The target is the large ribosomal subunit protein uL18 from Caldivirga maquilingensis. Its site combines an exposed strand, an adjoining hydrophobic patch and flanking helices that carry basic residues.

Target sequence: MASSGRYKVKFRRRREGKTDYYKRRIMVISGKPRLVVRFSNRYVLAQVIVSAPQGDFTVAEASSRELVKKFGWLGGTGNTPAAYLVGLLIGYRALSKGIKLAVLDVGLHRVTKGGRLFAVVKGAVDAGLEVPHDEEVQPSEDRLNGEHIAQYAADLKQSNPELYKIRFSKYLARGLEPENISKHIEEVKSKIMEKYAKSEAKAEDSQ

Starting 87-residue minibinder: QIRTLDFDTEGMSLEEARAKFDEIEAKLKEKIKEGDFSESVMLFFMMMTLMTAVENRDPELIEYINRKFDVLLAEYAKRREEAARAQ

Backbone model:
């Protein structure tokens, strides 16, 4: 096939339309953007990192600390709901920087099915960022939306109010009744979406 | 050392976006010419961020920026190749 397949490739690319702009734009970096997640005992940090010819740089960043400071998060900062919300935030921020796909970078850490790492991935995917992964590794919905916490708290409050106050003392000190955690997660999720996804809704109004 | 892109278009007017684009384009041309490819990549991402901010607000502006982006990317690729051959 010595005839110019390059010319045929160019015709095919034109037929595919606007998707070619992203592929050309992203050629400015080496390889694909990487979603890197760091966990400490108390916090979640997500970064989208790109490789330039002379070094890496972080294009977007999100942390569970800023969920507290900027979005009014009252839950635990190192748990599965917090990881999901960090994922949502990093997904929207990556998209706002023109990144549509990031490859999960697990490094040397062991990966646990249903763990916090895949809560971050689920949040990023829900924001619209493409992150290749096996959906079977995602946490269950009741862990992502906090329903397992809310149900346990409601049951304990009714059956053993003194133990409820002990077990949920940190939640209560922050002004959050733990039986309402699922509602609180939705409130914080809505605040994140209002800041970022609202721009996409306005696109349909043709401005 | 990993640098962080510190560029946010939230609340930016179309006029501010056009002015910022002109500034970024001028810097990007300079950095490509100098062979500062890491700064060039960062400036390309600032331009991509501007594109995202305006793509649903001003079709003529986004089309103009797209054309300029393609020209700059071609210049970047050419300059990269020249730098590699100078080794």
């Amino acid at each position: 096939m010595a005839s110019s397949g390059r010319y045929k490739v160019k015709f095919r690319r034109r037929r595919e339309g606007k998707t070619d702009y992203y592929k050309r734009r992203i050629m400015v970096i080496s390889g694909k953007p990487r979603l890197v997640v760091r966990f400490s005992n108390r916090y979640v940090l997500a970064q989208v990192i790109v490789s330039a010819p002379q070094g890496d740089f972080t294009v977007a960043e999100a942390s569970s600390r800023e969920l507290v400071k900027k979005f009014g998060w009252l839950g635990g900062t190192g748990n599965t709901p917090a990881a999901y919300l960090v994922g949502l935030l990093i997904g929207y921020r990556a998209l706002s920087k023109g990144i549509k796909l990031a490859v999960l970078d697990v490094g040397l850490h062991r990966v646990t099915k249903g763990g916090r790492l895949f809560a971050v991935v689920k949040g990023a995917v829900d924001a619209g960022l493409e992150v290749p992964h096996d959906e079977e590794v995602q946490p269950s919905e009741d862990r992502l939306n906090g329903e397992h916490i809310a149900q346990y708290a409601a049951d304990l409050k009714q059956s053993n109010p003194e133990l409820y106050k002990i077990r949920f003392s940190k939640y209560l000190a922050r002004g959050l009744e733990p039986e309402n955690i699922s509602k609180h997660i939705e409130e914080v999720k809505s605040k994140i979406m209002e800041k970022y996804a609202k721009s996409e809704a306005k696109a349909e109004d043709s401005q | 050392q990993i640098r962080t892109l510190d560029f946010d278009t939230e609340g930016m007017s179309l006029e501010e976006a056009r002015a910022k684009f002109d500034e970024i384009e001028a810097k990007l041309k300079e950095k490509i010419k100098e062979g500062d490819f890491s700064e060039s990549v960062m400036l390309f991402f600032m331009m991509m961020t501007l594109m995202t901010a305006v793509e649903n607000r001003d079709p003529e502006l986004i089309e103009y920026i797209n054309r300029k982006f393609d020209v700059l990317l071609a210049e970047y690729a050419k300059r990269r190749e020249e730098a590699a051959r100078a080794q």

The binder's N-terminal loop pairs with the backbone of target T58, helix 2 covers the patch around target I29, F57 and V59, and helix 3 meets target R24 and R25. Structures and the direction of each binding change come from computation, without experimental confirmation. Each design is made from the best one so far, called the parent.

Design 1 replaces M with D at position 51, in helix 2, and is expected to reduce affinity greatly. The methionine rests against target R25. Aspartate could in principle pair with that arginine, yet no reliable binding mode emerges, suggesting that charge cannot substitute for nonpolar contact here.

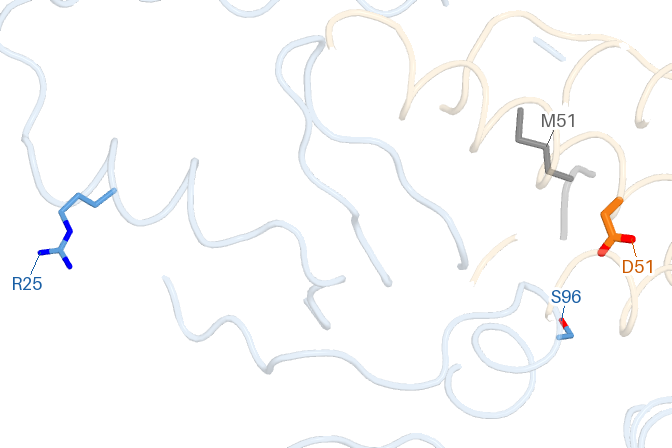
M to D at position 51 beside target R25 and S96, with the old side chain gray, the new one orange and target residues blue. These views use one predicted model apiece and draw its polar contacts as dashes; some don't hold up in repeat predictions, and the text doesn't count them.

Design 2 combines Q to Y at position 1, I to K at 2 and R to F at 80, and strongly underperforms in silico. Binder Y1 only grazes the target, and F80 keeps the contact with target P53. Where I2 lay against target F57 and T58, lysine sits near target R38. Repulsion may contribute to the shifted pose, in which binder F44 and M48 lose contacts.

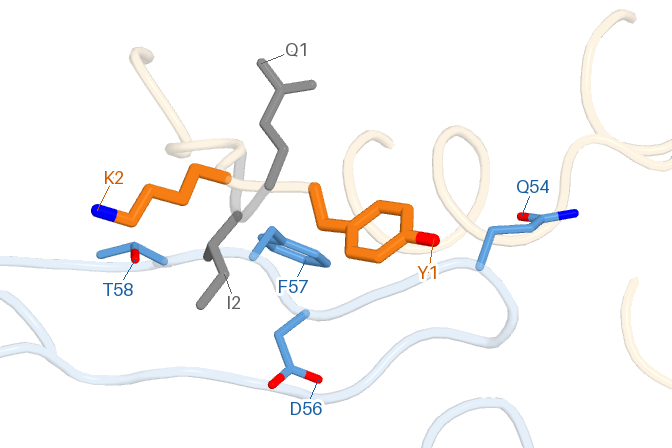
I to K at position 2 and Q to Y at 1, with target Q54, D56, F57 and T58.

Design 3 carries F to N at position 44, A to F at 53, N to T at 56 and Y to F at 76. A large loss of affinity is expected, and the binder cannot be placed reliably. Of the original residues, only F44 makes a firm contact, with target V28, so losing its hydrophobic ring is a plausible cause.

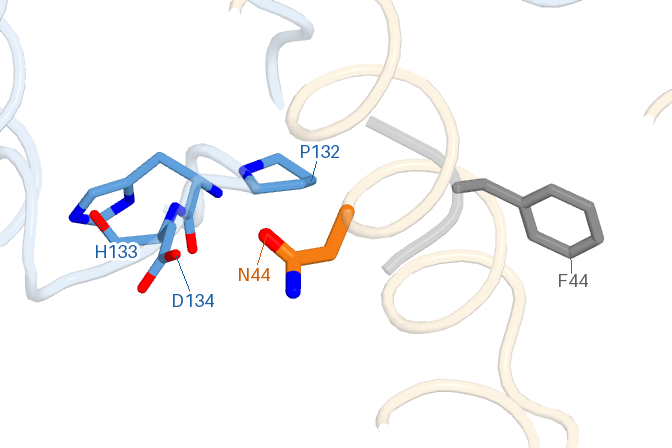
F to N at position 44, with the parent overlaid on the new pose, near target P132, H133 and D134.

Design 4, T to V at position 52, is expected to enhance affinity and becomes the parent. Both side chains lie against target S96. Valine keeps threonine's branched shape but exchanges the hydroxyl for a methyl, which may make this part of helix 2 easier to bury.

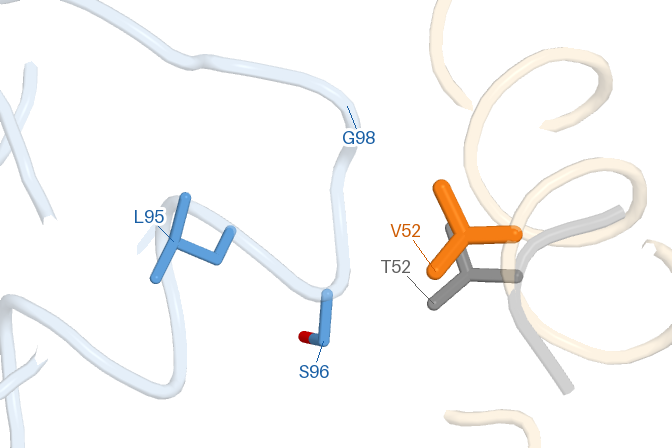
T to V at position 52, with target L95, S96 and G98.

Design 5 introduces S to T at position 13, M to L at 47, N to T at 56 and A to V at 77. It outperforms the parent in silico, and all four replacements are carried forward. Binder residue 56 now brushes target A201 instead of A203, and the others make no persistent contact, so the interface does not explain the gain.

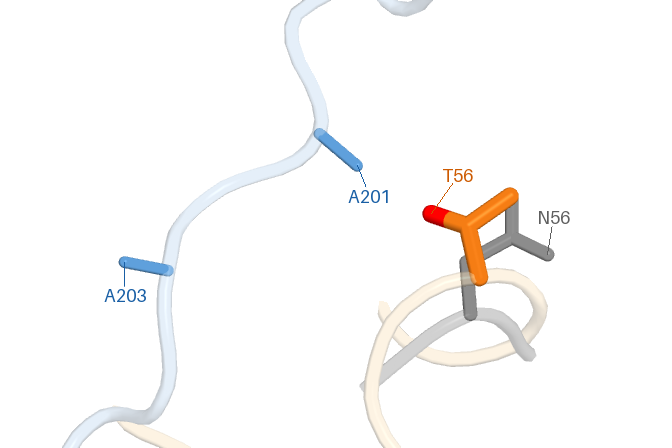
N to T at position 56, with target A201 and A203.

Design 6 has V to M at position 41, T to Y at 49, N to M at 66 and L to I at 73, and is expected to reduce affinity sharply. In the parent, V41 fits among target V28, A52 and F57, T49 meets target K97, and N66 hydrogen-bonds to target R25. No dependable pose remains, perhaps through crowding or the lost hydrogen bond.

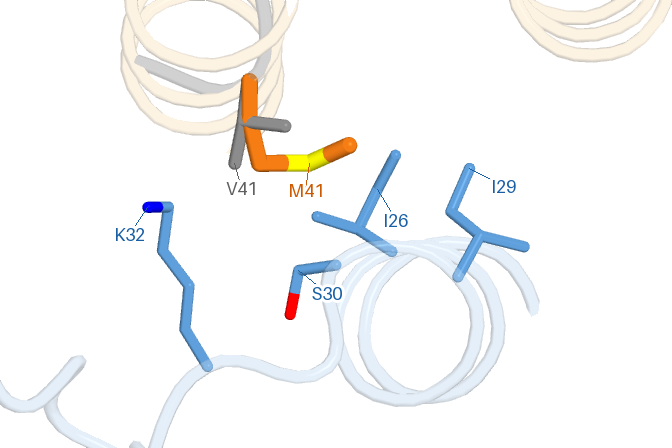
V to M at position 41, with the parent overlaid on the new pose, near target I26, I29, S30 and K32.

Design 7, with F to I at position 45, V to L at 52 and T to L at 56, underperforms by a wide margin in silico. Binder F45 had spanned target I29, V50, F57, V59 and I99, and the new placement is uncertain. Reshaping several points along helix 2 may spoil its fit, but no replacement is tested alone.

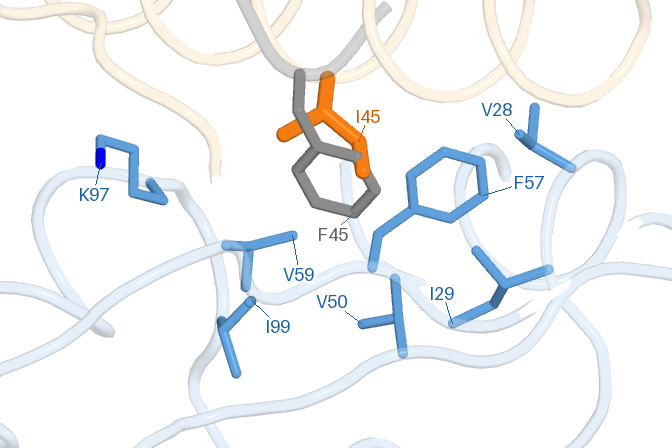
F to I at position 45, with target I29, V50, F57, V59 and I99.

Design 8 brings L to H at position 14, N to M at 66, F to W at 69 and A to V at 74. Affinity is expected to fall steeply. Binder N66 and F69 both engage target R25 from helix 3, while the other two positions lack stable contacts. Disturbing that pair may explain why no convincing complex forms.

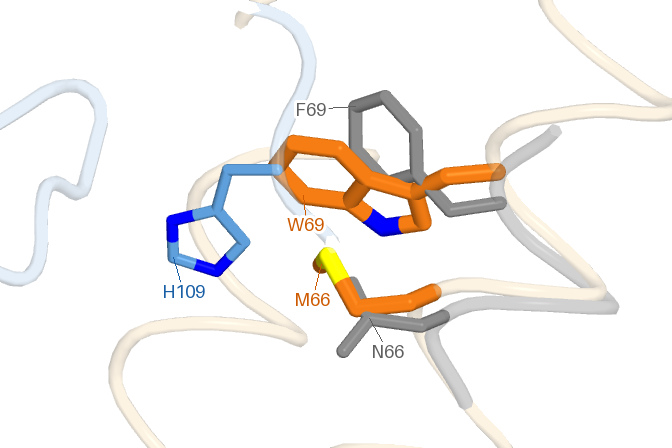
N to M at position 66 and F to W at 69, with the parent overlaid on the new pose, near target H109.

Design 9 combines K to A at position 33, F to L at 44 and M to L at 51, and markedly underperforms in silico. Binder L44 scarcely reaches target V28, which the larger ring covered, and residue 51 moves from target R25 to Y21. The binder shifts, losing contacts around target A52, P53 and F57.

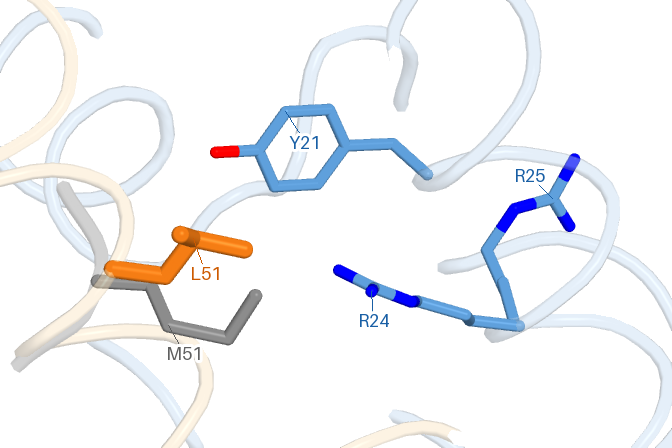
M to L at position 51, with target Y21, R24 and R25.

Design 10 carries L to K at position 14, F to L at 45, T to E at 49 and F to Y at 69, and is expected to reduce affinity greatly. The latter three positions had contacted the target's hydrophobic patch, K97 and R25, respectively. Glutamate might seem suited to a neighboring lysine, but no trustworthy pose supports that pairing, and the cause is unresolved.

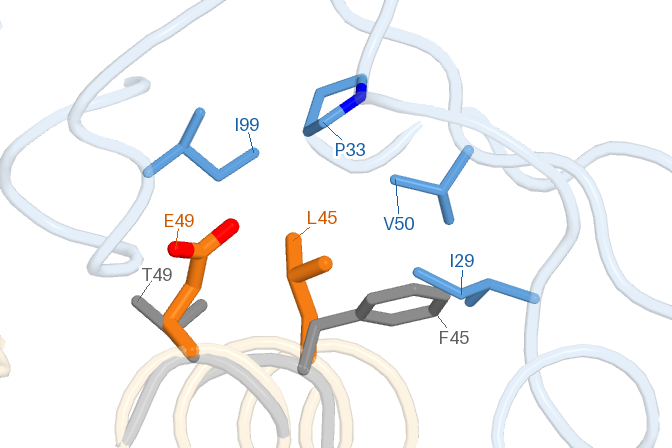
F to L at position 45 and T to E at 49, with the parent overlaid on the new pose, near target I29, P33, V50 and I99.

Design 11 carries F to V at position 45, M to L at 51 and A to H at 53. It outperforms the parent in silico and takes its place. Of the ring's partners, binder V45 retains only target V59, while L51 meets target Y22 and H53 makes no lasting contact. The pose shifts, and binder R3 gains a backbone hydrogen bond to target D56. The smaller residue 45 may allow this reseating, although the gain belongs to the set as a whole.

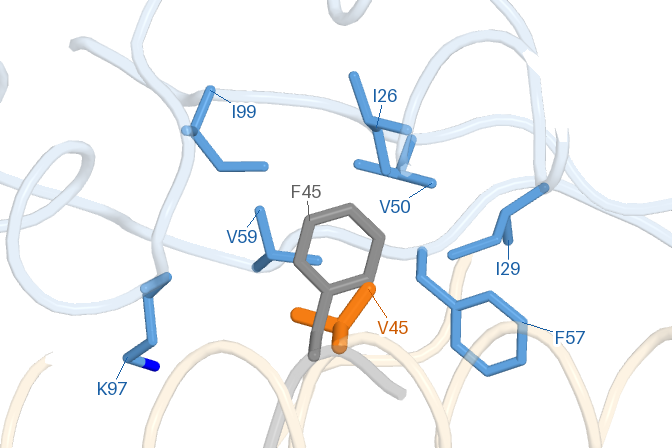
F to V at position 45, with target I29, V50, F57, V59 and I99.

Design 12 makes I to K at position 2, T to S at 13 and L to M at 51, and is expected to reduce affinity. Binder residue 51 returns from target Y22 to R25 as the pose moves. Residue 2, previously against target D56, again puts a positive charge near target R38, consistent with the repulsion suspected in design 2.

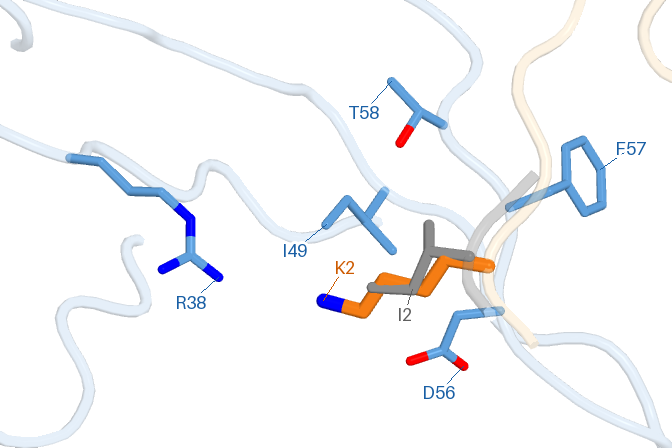
I to K at position 2, with target R38, I49, D56, F57 and T58.

Design 13, E to W at position 10, severely underperforms in silico. This loop glutamate forms a salt bridge with target K195, and with tryptophan the binder finds no well-defined position. Either the lost charge or the added bulk could be responsible.

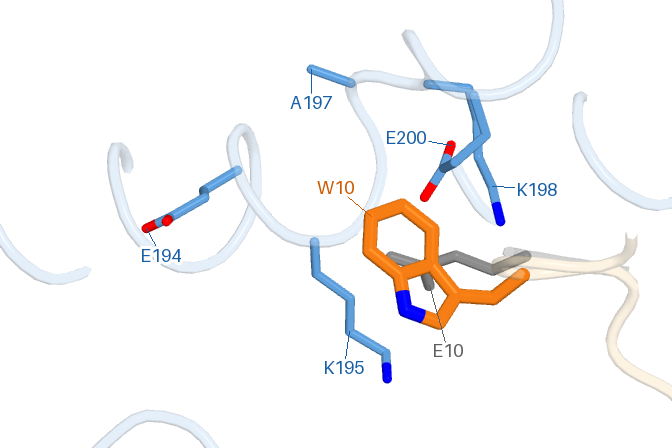
E to W at position 10, with the parent overlaid on the new pose, near target E194, K195 and K198.

Design 14, I to Y at position 2, is expected to leave affinity about unchanged and is not retained. Tyrosine extends the contact with target D56 to I49 and F57. However, binder R3 loses its backbone bond to target D56 and binder E10 its salt bridge, so gains and losses may cancel.

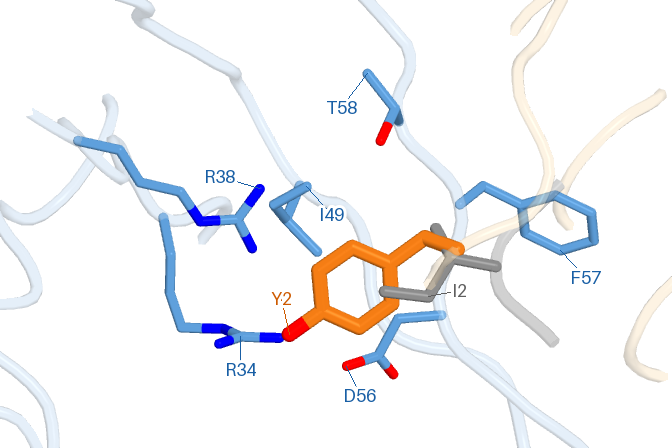
I to Y at position 2, with target R38, I49, D56 and F57.

Design 15 combines S to K at position 38, V to F at 45, V to Q at 52 and T to D at 56, and strongly underperforms in silico. Binder F45 again spans the hydrophobic patch, Q52 hydrogen-bonds to target K100, and the new aspartate pairs with target R14. These additions apparently fail to offset the lost links from binder V52, R3 and E10 to target Y22, D56 and K195, respectively.

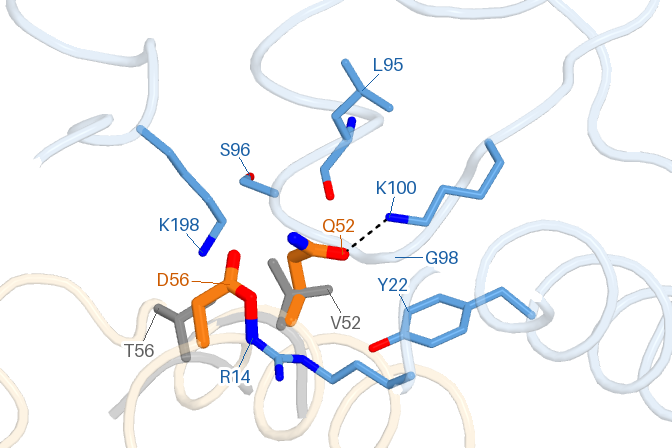
V to Q at position 52 and T to D at 56, with target R14, Y22, S96, K100 and K198.

Design 11 is the best overall and far outperforms the starting binder in silico. It accumulates T13, V45, L47, L51, V52, H53, T56 and V77.

Final sequence: QIRTLDFDTEGMTLEEARAKFDEIEAKLKEKIKEGDFSESVMLFVMLMTLLVHVETRDPELIEYINRKFDVLLAEYVKRREEAARAQ

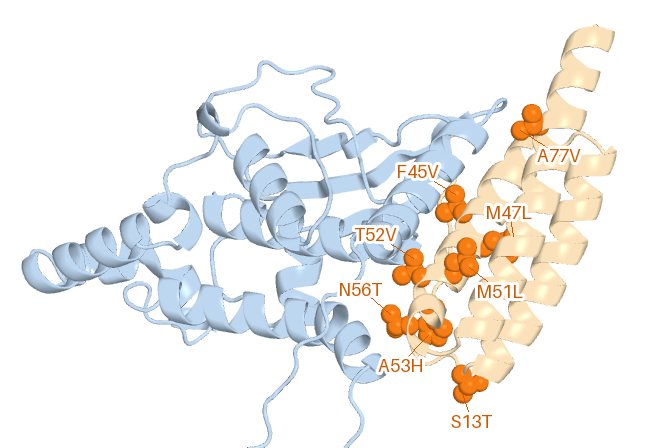
The final complex, with the target pale blue, the binder pale orange and side chains that differ from the start as orange spheres.

For this target, the predictions favor a binder whose R3 and L5 backbones pair with the strand at target D56 and T58, with an acidic residue 10 facing target K195. Helix 2 works best with a nonpolar face: V41, M42, F44 and V45 cover target I29, A52, F57 and V59, while M48, L51 and V52 gather around target Y22. Valine at 52 is the only improvement isolated by a single replacement, and valine at 45 is favored in combination with L51 and H53. On helix 3, polar N66 and acidic D70 bond to target R25, with hydrophobic F69 and L73 alongside.

The predictions disfavor aspartate at binder position 51 and tryptophan at 10. Less directly, combined replacements argue against lysine at 2, smaller side chains at 44 and methionine at 66. Extra contacts bring no predicted benefit in the designs that give up part of the strand pairing and the salt bridge to target K195.